# Shaping a minibinder for a DUF433 protein

How can a small helical protein cover a patch of aromatic and aliphatic side chains while satisfying the polar groups scattered among them? That is the problem posed by this site on a DUF433 domain-containing protein from Cyanophyceae.

Target sequence: MRVAQIVMDYLAYGWSVEEMCRQHPYLTYSEAHATMGYYFDHQEEIDQEIKQEWEQVQESIKESVPSPFYSRMKAKGLL

Starting minibinder: NSEAEKLVKLLILIVLAGELIEKISPKRAERFLRYNLSRALRSYGNVDVDLIRFIASNIDSPFIREIFEEELERFLSQ

All structures and binding effects here are computational predictions, not measurements. Each variant makes several swaps in the parent sequence, the best design so far. Swapped residues always belong to the binder, and the partners they touch belong to the target.

## Variant 1

Problem: The binder takes asparagine in place of Leu13, phenylalanine in place of Tyr35 and histidine in place of Asn36. Leu13 rests on target Trp54, which Asn36 only grazes, while Tyr35 covers Met8, Leu11 and Ile50. What happens?

Solution: This variant greatly outperforms the start in silico and becomes the parent sequence. Phe35 adds target Ala12, His36 settles against Trp54, and Asn13 makes little contact. A better fit along the binder's second helix may be responsible, though no swap is isolated.

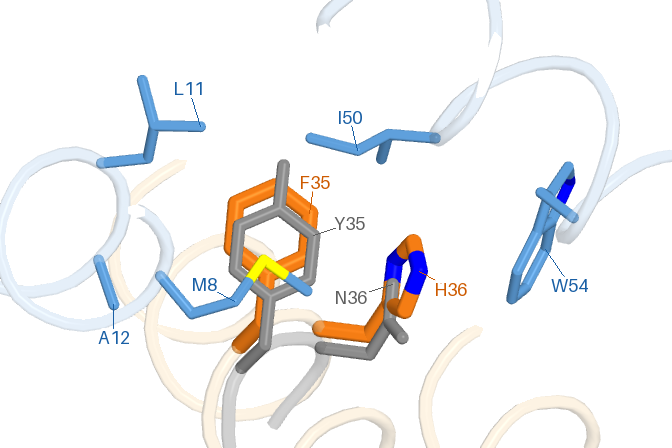
Phenylalanine in place of Tyr35 and histidine in place of Asn36 (old gray, new orange), with target Met8, Leu11, Ala12, Ile50 and Trp54 (blue). Dashes in these pictures mark polar contacts in a single prediction; a bond that most other predictions lack is treated as absent in the text.

## Variant 2

Problem: What follows from serine in place of Ala4, leucine in place of Asn13, asparagine in place of His36 and alanine in place of Ser38? Ala4 has no steady partner, Asn13 skims target Gln58 and Ile61, His36 meets Trp54, and Ser38 meets Tyr13.

Solution: The variant underperforms in silico. Leu13 regains target Trp54 and Ala38 adds Ala12, but Asn36 hardly reaches Trp54. Losing the histidine contact, or binder Arg28's salt bridge to target Glu53, may outweigh the gains.

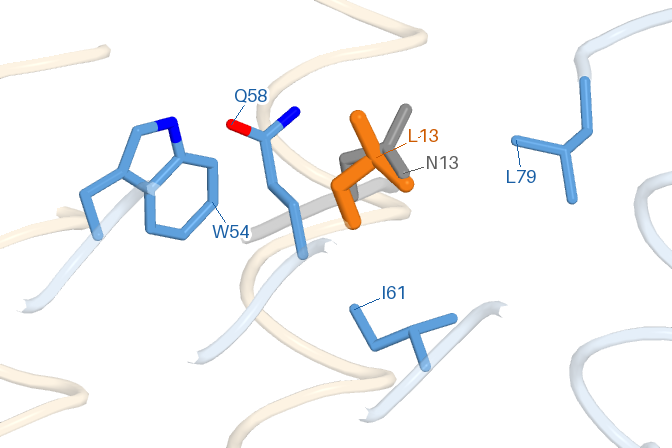
Leucine in place of Asn13, near target Trp54, Gln58 and Ile61.

## Variant 3

Problem: Binder Leu10 touches target Trp54, Phe35 covers the Met8 patch, and Arg39 grazes Leu11. What comes of methionine in place of Leu10, valine in place of Phe35 and methionine in place of Arg39?

Solution: In silico, it underperforms by a wide margin. Val35 loses target Leu11 and Ile50, and Met10 loosens from Trp54, although Met39 reaches Ile50. Valine is probably too short to replace the ring.

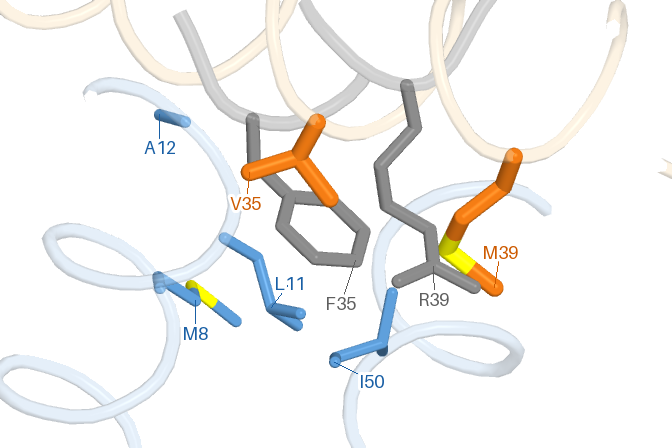
Valine in place of Phe35 and methionine in place of Arg39, with target Met8, Leu11 and Ile50.

## Variant 4

Problem: Consider isoleucine in place of Leu16, leucine in place of Arg34, methionine in place of Leu51 and phenylalanine in place of Arg74. Leu16 touches target Ile61, Phe69 and Tyr70, Leu51 touches Leu78, and both arginines lie by Tyr13. How does it fare?

Solution: It underperforms the parent sequence in silico. Ile16 adds target Leu79, Leu34 finds Arg2, and Phe74 leaves Tyr13 for Trp15, Gln23 and His24. Contacts lost elsewhere with target Val57 and Leu78 may offset these additions.

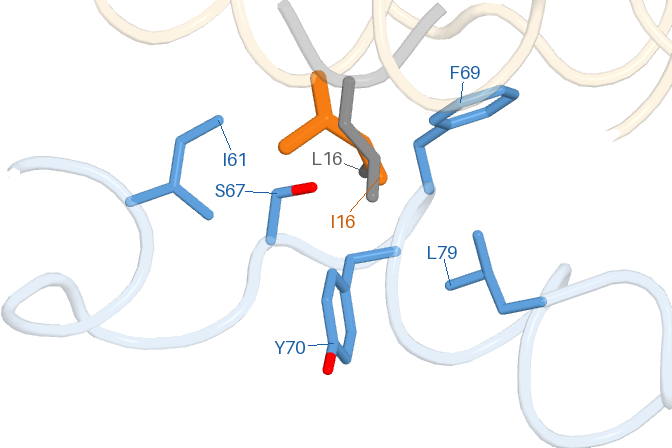
Isoleucine in place of Leu16, among target Ile61, Phe69, Tyr70 and Leu79.

## Variant 5

Problem: Binder Ile12 nestles among target Phe69, Met73, Leu78 and Leu79, Arg31 meets Ala4 and Gln5, and Glu71 lies against Tyr13, hydrogen-bonding to it. What about methionine in place of Ile12, histidine in place of Arg31 and arginine in place of Glu71?

Solution: The combination underperforms in silico. Met12 keeps the same partners, His31 withdraws, and Arg71 retains only the hydrogen bond. Thinner packing is a plausible cause.

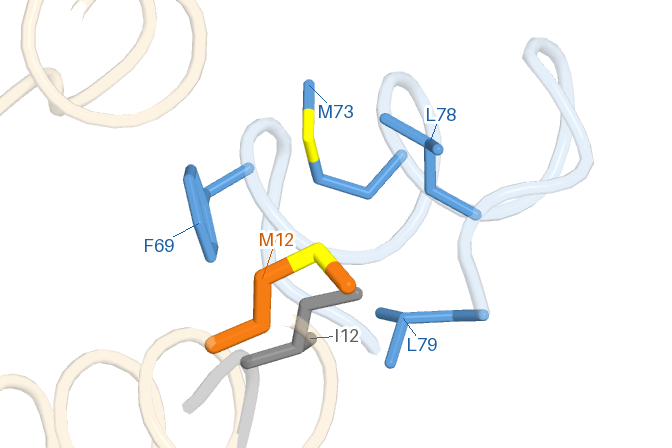
Methionine in place of Ile12, among target Phe69, Met73, Leu78 and Leu79.

## Variant 6

Problem: Take leucine in place of Asn13, threonine in place of Leu16 and tyrosine in place of Phe35. Asn13 makes only glancing contacts, Leu16 meets target Ile61, Phe69 and Tyr70, and Phe35 covers the Met8 patch. What results?

Solution: It roughly matches the parent sequence in silico and is not adopted. Thr16 loses target Phe69, which binder Glu19 picks up, and Tyr35 keeps the patch. Undoing two of the first variant's swaps costs little here, hinting that the remaining one, His36, matters.

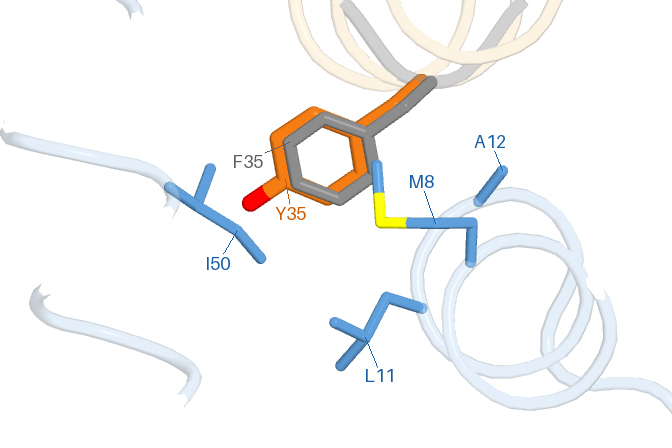
Tyrosine in place of Phe35, with target Met8, Leu11, Ala12 and Ile50.

## Variant 7

Problem: Binder Leu20 touches target Ser60 and Ile61, Asn13 skims Gln58, Phe35 covers the Met8 patch, and His36 meets Trp54. How do lysine in place of Asn13, asparagine in place of Leu20, tyrosine in place of Phe35 and lysine in place of His36 fare?

Solution: Together they underperform in silico. Both lysines reach target Trp54 and Asn20 hydrogen-bonds to Ser64, but binder Phe32 loses Glu53 and Val57. Flexible, polar side chains may substitute poorly for a ring and a leucine.

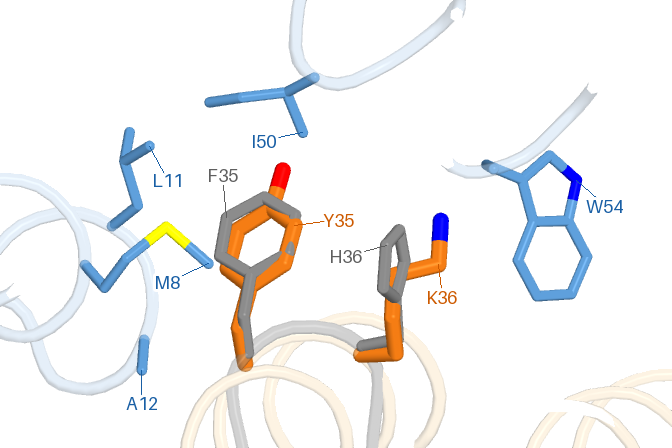
Tyrosine in place of Phe35 and lysine in place of His36, with target Met8, Ile50 and Trp54.

## Variant 8

Problem: This variant has glutamine in place of Glu19, tryptophan in place of Arg34, and phenylalanine in place of both Leu51 and Asn58. Glu19 hydrogen-bonds to target Ser67 and Asn58 to Arg72, while Arg34 grazes Tyr13 and Leu51 meets Leu78. What is the effect?

Solution: The result underperforms in silico. Phe58 lies against target Phe69, Arg72, Met73 and Lys76, but those hydrogen bonds vanish, as does binder Asp60's salt bridge to Arg72. Nonpolar bulk apparently cannot repay the lost polar pairings.

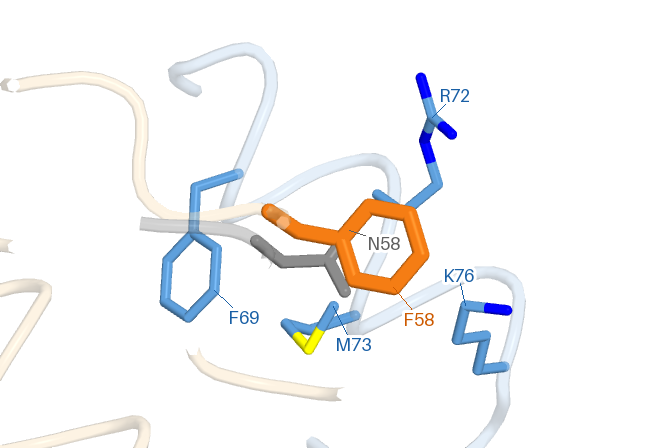
Phenylalanine in place of Asn58, with target Phe69, Arg72, Met73 and Lys76.

## Variant 9

Problem: Binder Ala17 and Ile21 touch target Val57, Ser38 touches Tyr13, and Arg42 lacks a steady partner. What follows from glycine in place of Ala17, leucine in place of Ile21, alanine in place of Ser38 and lysine in place of Arg42?

Solution: The variant outperforms in silico, and all four swaps enter the parent sequence. Leu21 keeps target Val57 as Gly17 recedes, Ala38 adds Ala12, and Lys42 hydrogen-bonds to Ala12's backbone. Closer engagement there, perhaps helped by alanine's preference for helices, could explain the gain.

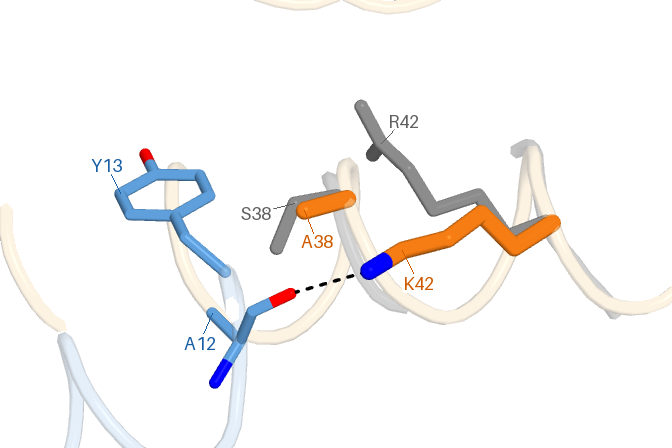
Alanine in place of Ser38 and lysine in place of Arg42, with target Ala12 and Tyr13.

## Variant 10

Problem: What happens with tryptophan in place of Leu16, phenylalanine in place of Leu51 and methionine in place of Phe54? Leu16 meets target Ile61, Phe69 and Tyr70, Leu51 meets Leu78, and Phe54 spans Lys76 and Leu78.

Solution: Performance is about level in silico, so the parent sequence stays. Trp16 trades target Phe69 for Pro66, Phe51 keeps Leu78, and Met54 holds only Lys76. These positions seem to allow some variety in hydrophobic shape.

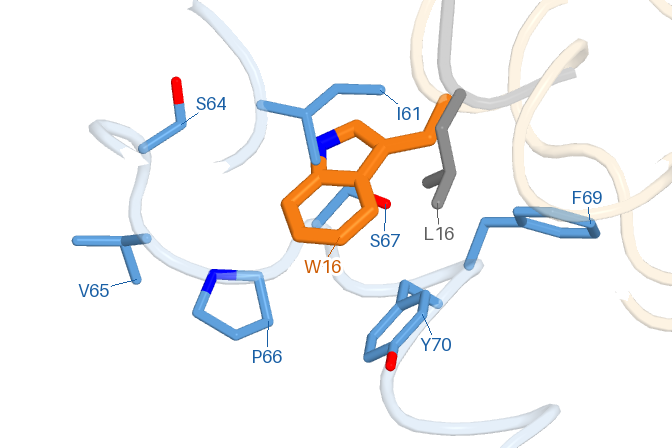
Tryptophan in place of Leu16, near target Ile61, Pro66, Phe69 and Tyr70.

## Variant 11

Problem: Binder Phe32 covers target Trp54 and Val57, while Ala38 and Arg74 both touch Tyr13. What comes of leucine in place of Phe32, arginine in place of Ala38 and aspartate in place of Arg74?

Solution: This set underperforms in silico, although Arg38 gains a salt bridge to target Asp9 and a hydrogen bond to Tyr13. Asp74 scarcely reaches Tyr13 and binder Leu10 leaves Trp54, so reduced cover of these rings may be the cost.

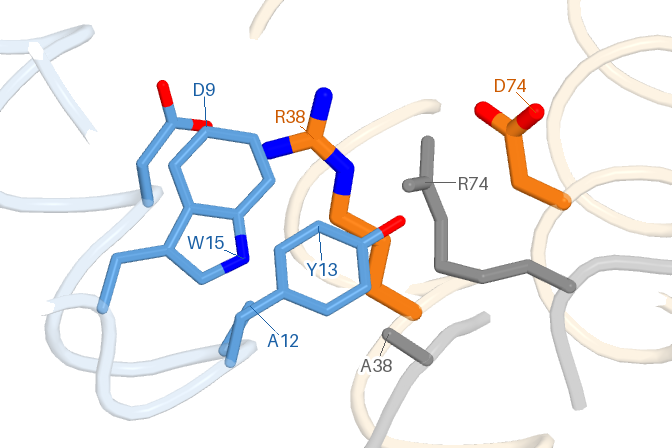
Arginine in place of Ala38 and aspartate in place of Arg74, with target Asp9, Ala12 and Tyr13.

## Variant 12

Problem: Consider phenylalanine in place of Gly17, isoleucine in place of Arg34 and glutamate in place of Phe54. Gly17 skims target Val57 and Ile61, Arg34 skims Tyr13, and Phe54 spans Lys76 and Leu78. How does it compare?

Solution: It underperforms severely in silico, and the binder cannot be placed reliably, leaving no contacts to interpret. A ring at position 17 might crowd the target helix, or glutamate might suit the surface at target Leu78 poorly.

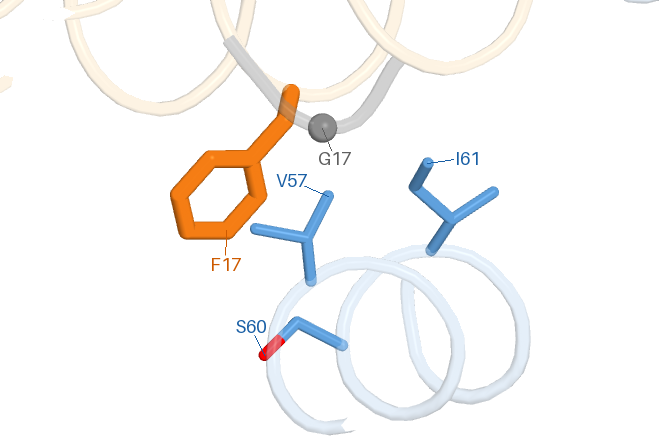
Phenylalanine in place of Gly17, near target Val57, Ser60 and Ile61.

## Variant 13

Problem: Binder Leu51 touches target Leu78, Asn58 hydrogen-bonds to Arg72, and Glu71 to Tyr13. What about alanine in place of Leu51, aspartate in place of Asn58 and tyrosine in place of Glu71?

Solution: In silico, the variant underperforms. Asp58 forms salt bridges with target Arg72 and Lys76, but Ala51 loses contact and Tyr71 lacks the hydrogen bond. Binder Arg39 and Asp60 also release the target backbone, and these losses probably outweigh the new charge pairs.

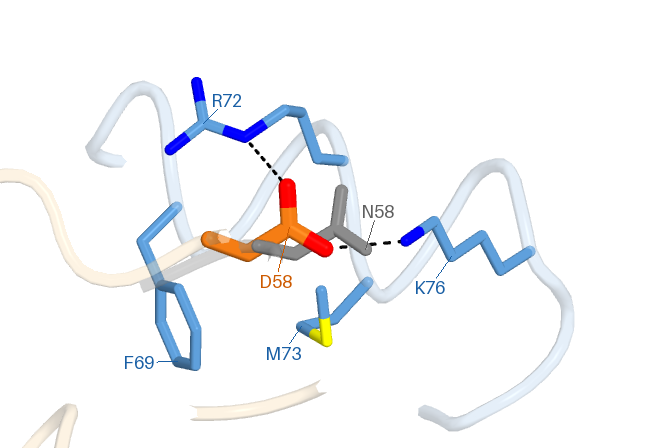
Aspartate in place of Asn58, with target Phe69, Arg72, Met73 and Lys76.

## Variant 14

Problem: Take tyrosine in place of both Arg31 and Phe35, valine in place of Ile59 and aspartate in place of Glu71. Arg31 meets target Ala4, Gln5 and Met8, Phe35 covers the Met8 patch, Ile59 touches Phe69, and Glu71 holds Tyr13. What results?

Solution: The design underperforms heavily in silico. Tyr31 and Asp71 make only faint contact, Tyr35 loses target Ala12, and Val59 keeps Phe69. Aspartate may be too short for Tyr13, with several losses likely compounding.

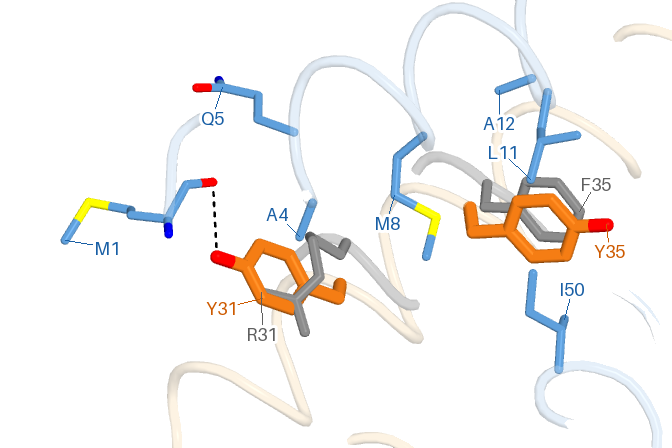
Tyrosine in place of both Arg31 and Phe35, near target Gln5, Met8, Leu11 and Ala12.

## Variant 15

Problem: Binder Gly17 skims target Val57 and Ile61, Glu19 hydrogen-bonds to Ser67, and His36 meets Trp54. How do methionine in place of Gly17, arginine in place of Glu19 and leucine in place of His36 fare?

Solution: They greatly underperform in silico, with no trustworthy bound arrangement to inspect. As in variant 12, bulk at position 17 is a suspect, but the other swaps could equally be responsible.

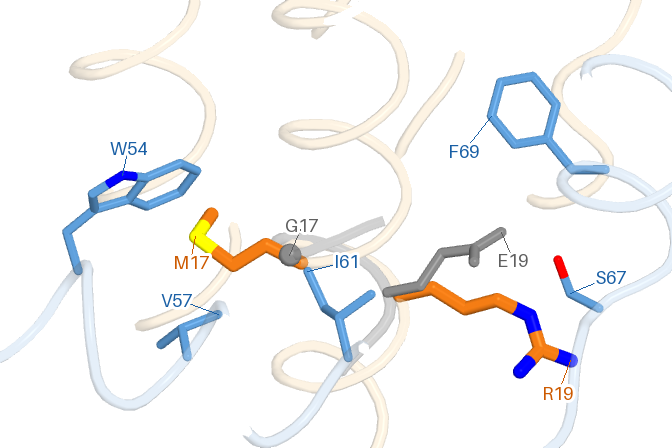
Methionine in place of Gly17 and arginine in place of Glu19, near target Val57, Ile61 and Ser67.

## Variant 16

Problem: What follows from leucine in place of Arg31, lysine in place of Phe32, valine in place of Lys42 and tyrosine in place of Glu71? Arg31 meets target Ala4, Gln5 and Met8, Phe32 covers Trp54 and Val57, and Lys42 and Glu71 hydrogen-bond to Ala12 and Tyr13 respectively.

Solution: By a large margin, it underperforms in silico. Lys32 pairs with target Glu53 but abandons Trp54 and Val57, Leu31 only brushes Met8, and both hydrogen bonds disappear. One salt bridge seems poor compensation.

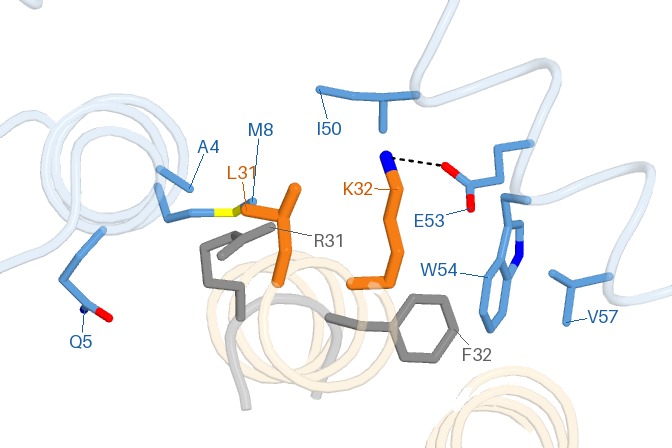
Leucine in place of Arg31 and lysine in place of Phe32, with target Met8, Glu53, Trp54 and Val57.

## Variant 17

Problem: Binder Phe35 covers the target's Met8 patch, Phe54 spans Lys76 and Leu78, and Glu71 and Arg74 touch Tyr13. What comes of tyrosine in place of both Phe35 and Phe54, glutamine in place of Glu71 and methionine in place of Arg74?

Solution: The variant underperforms in silico. Tyr35 loses target Ala12, but the other contacts persist and binder Arg34 gains a salt bridge to Asp9. The contacts do not clearly explain the decline.

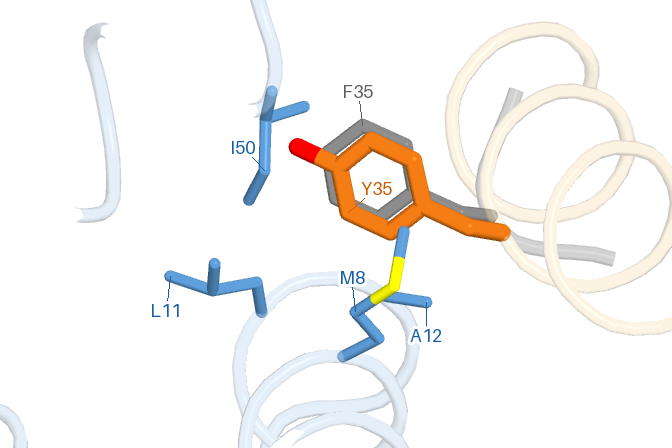
Tyrosine in place of Phe35, beside target Met8, Leu11, Ala12 and Ile50.

## What the predictions favor

Variant 9, which also carries the swaps of variant 1, is the best design. It far outperforms the start in silico, and its interface is confidently predicted.

Final sequence: NSEAEKLVKLLINIVLGGELLEKISPKRAERFLRFHLARALKSYGNVDVDLIRFIASNIDSPFIREIFEEELERFLSQ

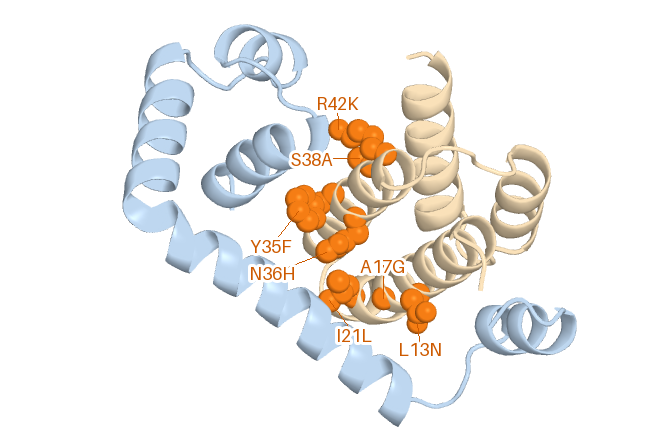
The final complex, with the target pale blue, the binder pale orange and side chains that differ from the start as orange spheres.

Because swaps come in groups, preferences at single positions are inferences. The predictions favor broad hydrophobic cover: binder Phe35 on target Met8, Leu11, Ala12 and Ile50, the rings of binder Phe32 and His36 on target Trp54, and binder Ile12, Leu16, Leu51 and Phe54 across the target surface around Phe69 and Leu78.

Around that core, they favor polar groups with suitable reach. Binder Glu19 pairs with target Ser67, Arg28 with Glu53, Asn58 and Asp60 with Arg72, and Glu71 with Tyr13, while binder Arg39 and Lys42 hydrogen-bond to the target backbone.

Small residues appear to suit binder positions 17 and 38. The predictions discourage bulk at 17, removing the rings at 32, 35 or 36, and giving up existing packing or hydrogen bonds in exchange for a new salt bridge.